# Minibinder design against a phage gp6-like head-tail connector protein

The target is the phage gp6-like head-tail connector protein from Rhodoblastus acidophilus.

Target sequence: MITVIEKASGQNLTTLATVLDELDASMDDSARLDRLIASVSSTIARFCNRTFALERVVETFDLSLRTDKLVLSRWPVTEVVSVMINGDTLAPSAWKLGVDGVVYLALPYLGVVEVDYRAGYVLPDSTDRTLPADIEQAALKLINLEWSSRGRDPLLRSEIVEGIGRTDYQVGGVAMPADVASLLAPYVLPGVA

Starting binder sequence: SRERLEQLRQEYLELWLEFVRALYSGAFFSADPAEGKALHARYMAEAKELERQIREVERELAQ

Predicted complex (target, then binder):
Amino acid sequence: MITVIEKASGQNLTTLATVLDELDASMDDSARLDRLIASVSSTIARFCNRTFALERVVETFDLSLRTDKLVLSRWPVTEVVSVMINGDTLAPSAWKLGVDGVVYLALPYLGVVEVDYRAGYVLPDSTDRTLPADIEQAALKLINLEWSSRGRDPLLRSEIVEGIGRTDYQVGGVAMPADVASLLAPYVLPGVA
Amino acid sequence: SRERLEQLRQEYLELWLEFVRALYSGAFFSADPAEGKALHARYMAEAKELERQIREVERELAQ
């Protein structure tokens, strides 16, 4: 179970400025493009089965087996703030965040574990962005494809979007164009642990 | 069946550990994109099969 403690300011995988440049589009279309950016960003997040934005969360584990390694659900992990086991906060010497993103406990534990940590990417609306270029490129490809079908027969445009969903690679229940799915594939996570 | 469920959950944890280590090491981003894609797809298929088996045993225990 995850509780977000500090939310990101947004979830968009690219910016209006970048999209205007990529599409050679007018500021007159800014509202429609903002909605498209948000829609595409949400679609990619569902396809990858993850939240990309850097957030602080508390993740709760109910351990039925003695466990000394915790795999966190949000990635990449940038900081672990604290680990609490059965209501008691562990000393920092009792755990370590590995370079492999795994939380190592000094002893195996049973019961309720709560990990307070930061994970995700700084999104492109910040100059300190860390979002991989491949993910933004995937967003731009989908935006361009949807935008290029604009102004055609609404039924045909809907069929193009649905046809984009047909691909040989399908993860997280969302179908993607093959070239977009290829860019996103290494970022797709398995189901909830 | 409870013992089987515990074994399957342990196998799922080990698979998940391997996956996240591959992710953080950049194995899915190898110089050969087809190799990285194939490795990722293999982990996803193994995870899906273990999830299916876990759900099956959980359903049996709920009877």

Nothing here is measured in a lab: the structures are predictions, and each effect is judged from the computed interface.

## Helix 1 beside the target's Leu65 and Val71

Round 1 combines p.Glu6Leu and p.Trp16Asp in the binder's first helix, where Glu6 lies against target Leu65 and Trp16 covers target Val71 and Pro190. The pair is predicted to be advantageous and becomes the parent sequence. Leu6 keeps the Leu65 contact, binder Gln10 joins it, and Asp16 reaches only Val71. Leucine plausibly suits its nonpolar neighbor, but neither mutation can be credited alone.

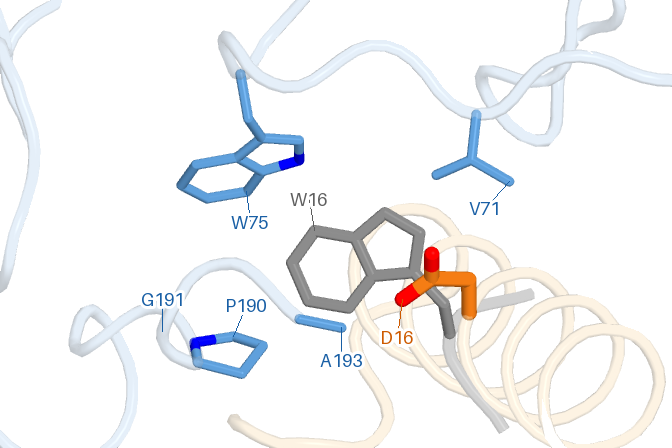
Binder p.Trp16Asp near target Val71, Trp75 and Pro190, with the old side chain gray, the new one orange and target residues blue. Dashes in these pictures mark polar contacts in a single prediction; the text goes by what most predictions agree on, which may be fewer bonds.

## Helix 2, the loop and the target's C-terminal stretch

Round 2 makes p.Lys37Gln and p.His40Leu in helix 2. Lys37 hydrogen-bonds to target Ser182, while His40 bonds to the backbone of target Ala185 and Val188 and rests against Pro186 and Val188. The change is predicted to be severely damaging. No reliable binding arrangement emerges, possibly because leucine's side chain cannot hydrogen-bond.

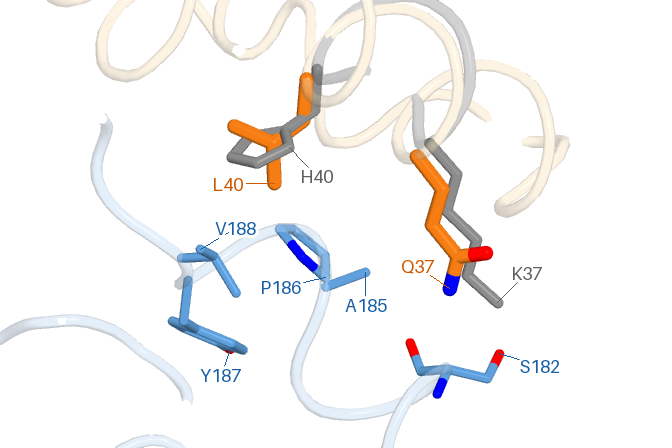
Binder p.His40Leu and p.Lys37Gln, overlaid on the parent's pose, near target Ser182, Ala185, Pro186 and Val188.

Round 3 pairs p.Phe28Ile with p.Met44Arg. Phe28, in the binder's loop, grazes target Pro186, and Met44 lies on target Leu189 and Pro190. This too is predicted to be highly damaging, leaving the binder's placement uncertain. A charge on that nonpolar patch is a plausible cause, although the loop mutation may contribute.

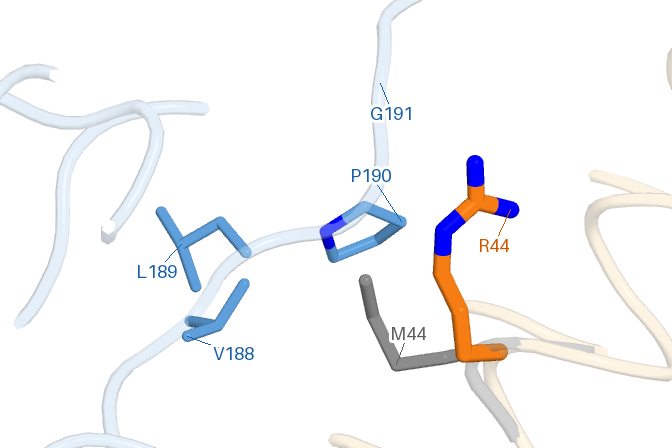
Binder p.Met44Arg, overlaid on the parent's pose, beside target Val188, Leu189 and Pro190.

Round 4 tests p.His40Met alone, replacing the ring that bonds to the target backbone at Ala185 and Val188. The mutation is predicted to be severely damaging, and the complex cannot be modelled with confidence. Both methionine and leucine offer nonpolar bulk, so histidine's hydrogen bonding is probably what is missing.

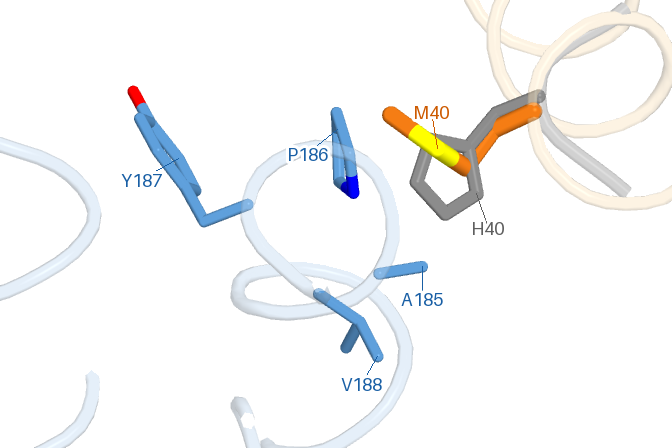
Binder p.His40Met, overlaid on the parent's pose, beside target Ala185 to Val188.

## The central face of helix 1

Round 5 introduces p.Arg21Ser. Arg21 forms a salt bridge with target Asp100 and a hydrogen bond to target Tyr104. Its replacement is predicted to be highly damaging, with no dependable docking position. Serine is short and uncharged, and presumably cannot stand in for either interaction.

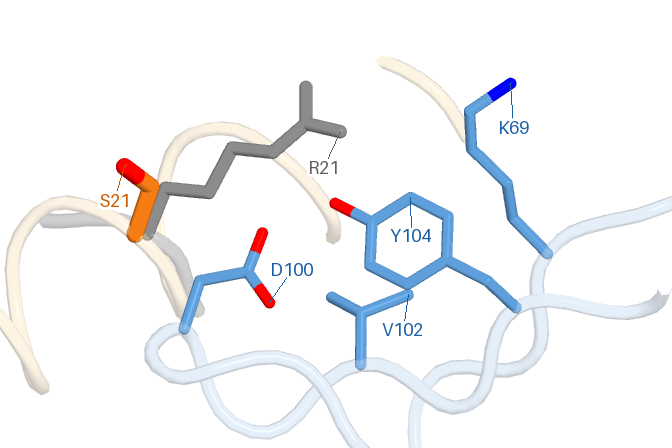
Binder p.Arg21Ser with target Lys69, Asp100, Val102 and Tyr104.

In round 6, p.Asp16Met replaces an aspartate that touches target Val71. It is predicted to be advantageous and is carried into the parent sequence. Met16 spans target Val71 and Pro190, as the original tryptophan does, and a flexible, uncharged chain likely suits them better than a carboxylate. Elsewhere, binder Leu6 gains target Ser64 and binder Tyr24 loses target Trp75.

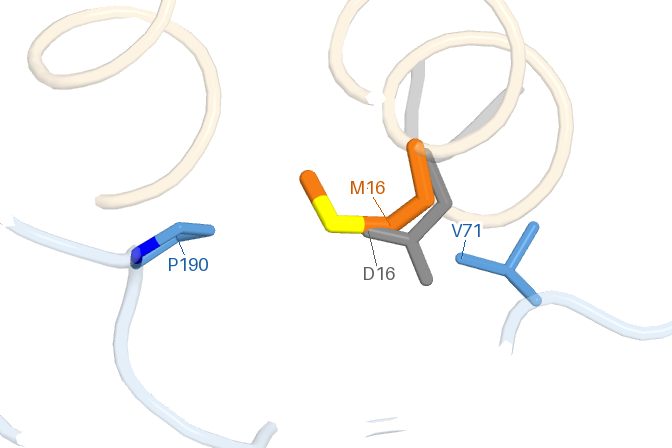
Binder p.Asp16Met beside target Val71 and Pro190.

Round 7 brings p.Gln10Glu, p.Tyr24Phe, p.Lys37Glu and p.Glu51Gln. On the target, Gln10 meets Leu65, Lys37 brushes Ser182, and Glu51 meets Gly191 and Ala193. Tyr24 lies against target Pro76, Asp100 and Gly101 and hydrogen-bonds to the Val77 backbone. The set is predicted to be damaging. Phe24, lacking the hydroxyl, loses that bond and sits against Val99 and Asp100. Glu37 falls out of contact, Glu10 keeps Leu65, and Gln51 bonds to the Gly191 backbone. The losses at binder positions 24 and 37 are both possible causes.

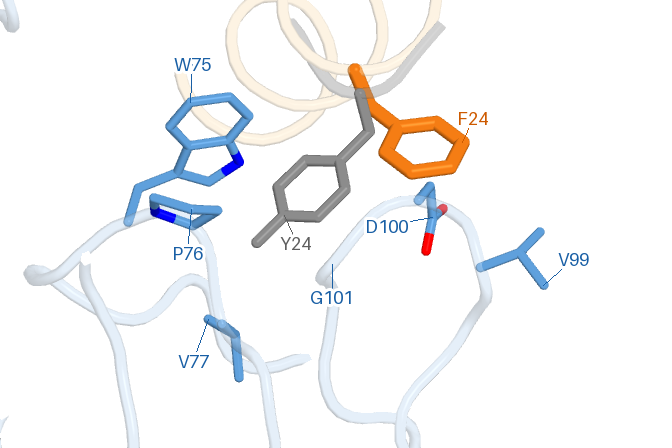
Binder p.Tyr24Phe among target Trp75, Pro76, Val77 and Val99 to Gly101.

Round 8, p.Val20Ala, shortens a side chain that contacts target Val71 and Trp75. The mutation is predicted to be tolerated, and the parent sequence stands. Ala20 keeps only Trp75, which binder Tyr24 regains, perhaps in compensation. Binder Leu6 and Gln10 lose target Ser64 and Leu65, respectively.

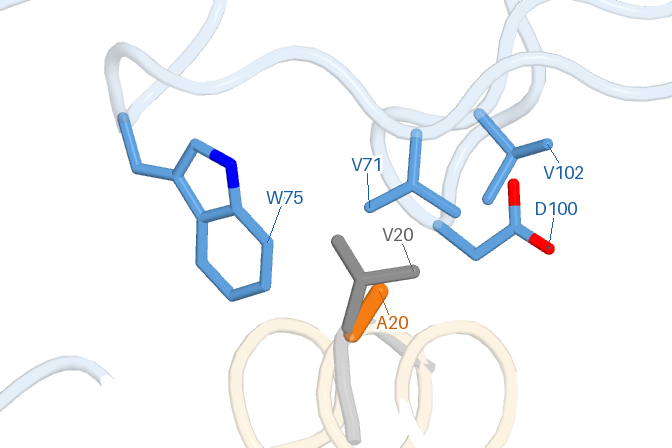
Binder p.Val20Ala near target Val71, Trp75, Asp100 and Val102.

Round 9 combines p.Val20Phe, p.Tyr24Glu, p.Lys37Arg and p.Glu51Gln. The old residues lie, respectively, at target Val71 and Trp75, the Pro76 and Asp100 region, Ser182, and Gly191 and Ala193. Together the mutations are predicted to be tolerated, without displacing the parent sequence. Phe20 extends to target Leu189, while Glu24 hydrogen-bonds to Trp75 and touches Asp100. Arg37 skims Ser182, and Gln51 bonds to the Gly191 backbone. Tyr24's bond to Val77 is therefore dispensable here, perhaps because the new contacts offset it.

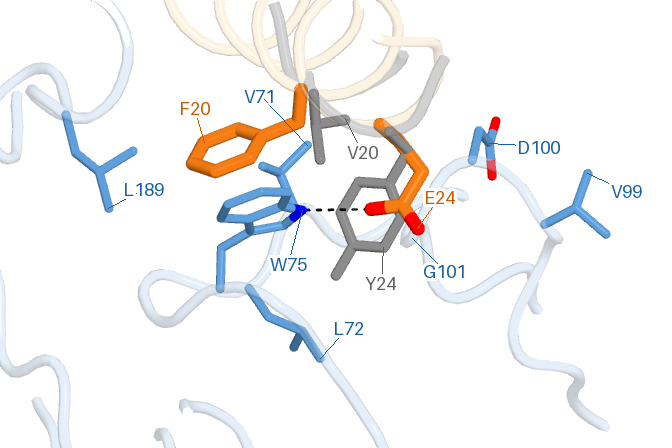
Binder p.Tyr24Glu and p.Val20Phe near target Val71, Trp75, Asp100 and Leu189.

## The edges of the interface

Round 10 makes p.Arg9Lys, where the arginine only brushes target Ser64. The swap is predicted to be tolerated and is not retained. Lysine keeps both the positive charge and the glancing contact, which may explain why little changes.

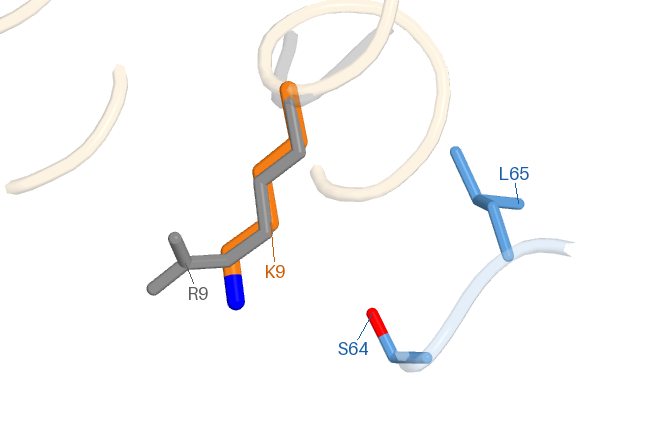
Binder p.Arg9Lys beside target Ser64 and Leu65.

Round 11 isolates p.Glu51Gln, at the helix 2 position facing target Gly191 and Ala193. It is predicted to be tolerated, leaving the parent sequence unchanged. Gln51 hydrogen-bonds to the backbone of target Gly191 and Val192, yet brings no gain. Bonds to a chain end may be worth little when water competes for them.

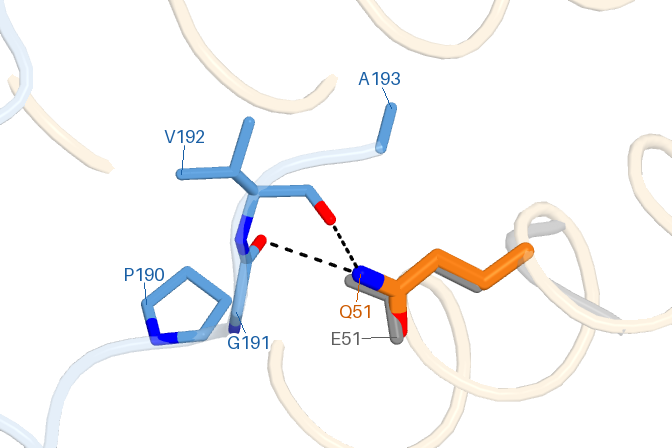
Binder p.Glu51Gln beside target Pro190 to Ala193.

Round 12 applies p.Leu6Glu, restoring the starting residue where leucine contacts target Ser64 and Leu65. The reversion is predicted to be tolerated, and the parent keeps Leu6. Glu6 still meets Leu65, though binder Gln10 loses it and binder Tyr12 loses target Ala193. Leucine thus seems unnecessary alongside Met16, which cautions against crediting it for round 1.

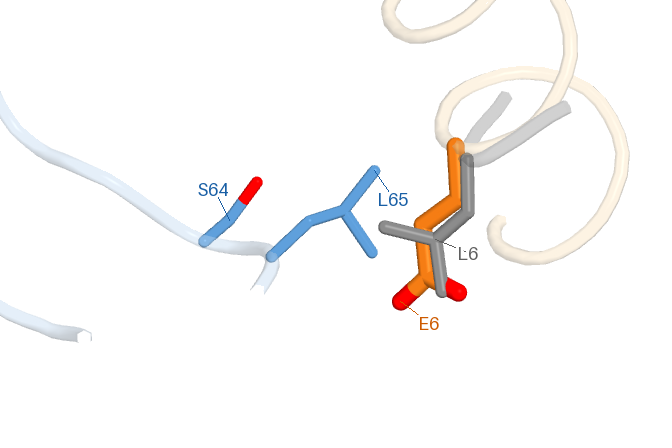
Binder p.Leu6Glu next to target Ser64 and Leu65.

In round 13, p.Leu13Met alters a residue in light contact with target Thr67, Lys69 and Val71. It is predicted to be tolerated but is not adopted. Met13 skims Lys69 and Val71, while binder Leu6 and Glu51 lose target Ser64 and Gly191, respectively. One loosely engaged nonpolar chain appears to serve as well as the other.

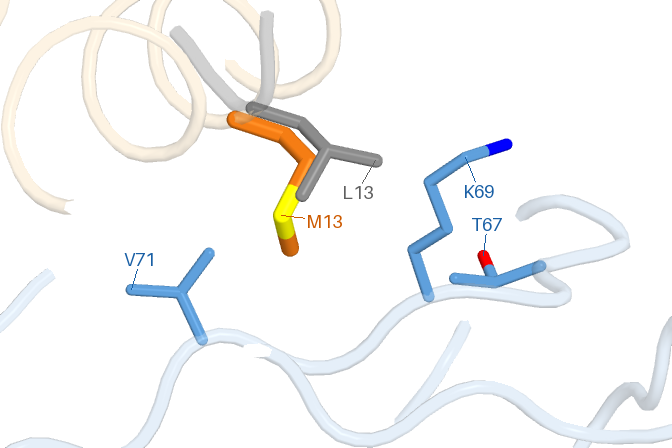
Binder p.Leu13Met facing target Thr67, Lys69 and Val71.

Round 14 joins p.Glu51Asp and p.Ile54Thr. Glu51 rests against target Gly191 and Ala193, and Ile54 just reaches Ala193. Both together are predicted to be tolerated, so the parent sequence stays. Asp51 only grazes Val192 and Ala193, and Thr54 has no lasting partner, suggesting that the target's extreme tip contributes little.

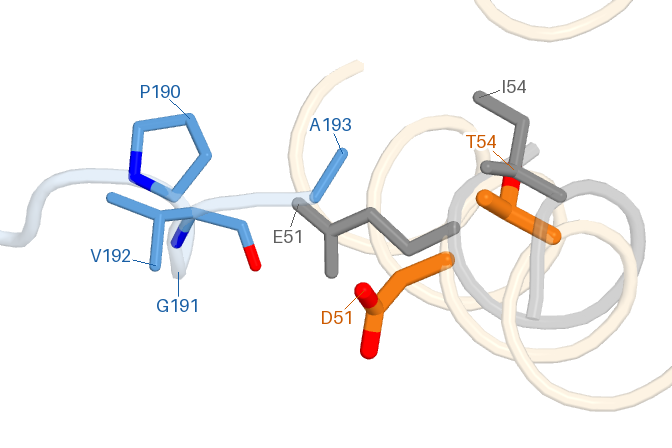
Binder p.Glu51Asp and p.Ile54Thr near target Pro190 to Ala193.

## Across both helices

Round 15 makes p.Leu13Ile, p.Phe28Tyr, p.Lys37Ala and p.His40Asn. Leu13 lightly touches target Thr67, Lys69 and Val71, Phe28 brushes target Pro186, and Lys37 brushes target Ser182. His40 bonds to the target backbone at Ala185 and Val188. The combination is predicted to be severely damaging. Asn40 keeps the Val188 bond but loses the Ala185 bond and the ring's packing. Ile13 disengages, Tyr28 rests on Pro186, Ala37 grazes Ala185, and binder Tyr12 and Glu51 lose target Gly191. Given round 4, losing histidine is the likeliest cause, though it is not isolated here.

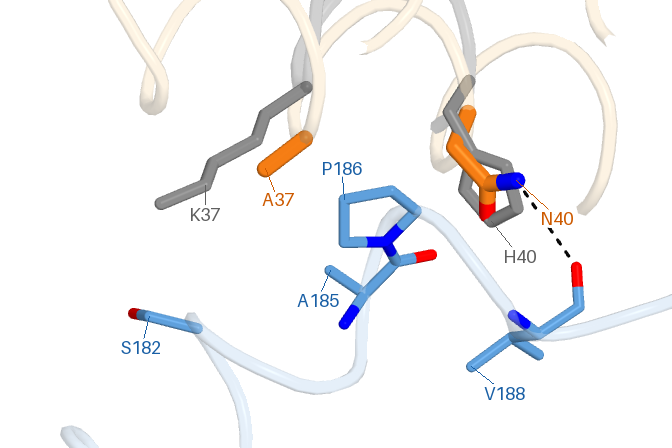
Binder p.His40Asn and p.Lys37Ala with target Ser182, Ala185, Pro186 and Val188.

Round 16 combines p.Leu17Val, p.Val20Ala, p.Phe29Asn and p.Glu49Ser. On the target, Leu17 contacts Lys69, Val71 and Val102, Val20 contacts Val71 and Trp75, and Phe29 covers Pro186 and Tyr187. Glu49 has no regular partner. The set is predicted to be tolerated and is not carried forward. Val17 keeps only Val102, Ala20 only Trp75, and Asn29 skims Asp134, Pro186 and Tyr187, while Ser49 stays clear. The contacts do not explain why so much lost packing costs so little.

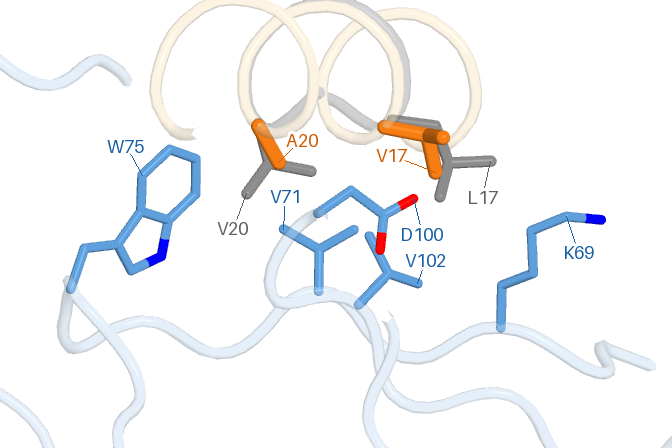
Binder p.Leu17Val and p.Val20Ala near target Lys69, Val71, Trp75 and Val102.

Round 17 introduces p.Arg9Lys, p.Leu23Asn, p.Lys37Leu and p.Val57Ala. Arg9 and Lys37 lightly touch target Ser64 and Ser182, respectively, Leu23 lies against target Trp75, and Val57 makes no consistent contact. The combination is predicted to be advantageous and becomes the parent sequence. Lys9 hydrogen-bonds to Ser64, Asn23 keeps Trp75, Leu37 settles against target Pro186, and Ala57 remains apart. Leucine against proline's nonpolar ring is a plausible source of the gain. However, only p.Arg9Lys has been tested alone, with no effect, so the credit stays with the group.

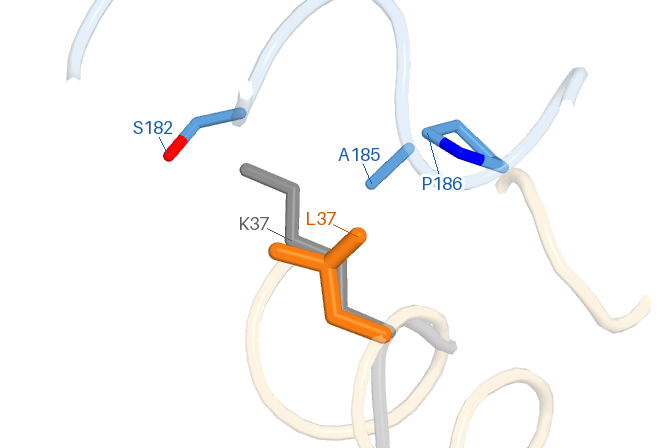
Binder p.Lys37Leu beside target Ser182, Ala185 and Pro186.

## What the target wants from a binder

The round 17 design is the best overall, with a confidently modelled interface that is predicted to be far better than the starting one. It carries p.Glu6Leu, p.Arg9Lys, p.Trp16Met, p.Leu23Asn, p.Lys37Leu and p.Val57Ala.

Final binder sequence: SRERLLQLKQEYLELMLEFVRANYSGAFFSADPAEGLALHARYMAEAKELERQIREAERELAQ

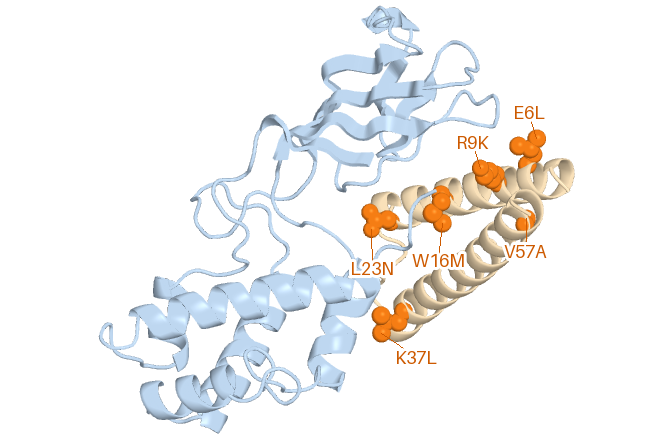
The final complex, with the target pale blue, the binder pale orange and side chains that differ from the start as orange spheres.

The predictions most clearly favor keeping two polar anchors on the binder. Arg21 supplies a long, positive side chain for target Asp100 and Tyr104, and His40 supplies a hydrogen-bonding ring for the target backbone at Ala185 and Val188.

Around these, they favor nonpolar side chains, especially Met16 over target Val71 and Pro190. On evidence from combined mutations only, they also favor Met44 over target Val188 to Pro190 and Leu37 against target Pro186. Tyrosine is a reasonable choice at binder position 24, though glutamate is accommodated in a variant that also carries Phe20. Binder position 20 accepts small or large nonpolar residues, and positions 6, 9, 13, 51 and 54 accept the substitutions tried at little cost in at least one setting.

The predictions argue against shortening Arg21 to serine, replacing His40, or choosing aspartate over methionine at position 16, and more tentatively against a charge at position 44.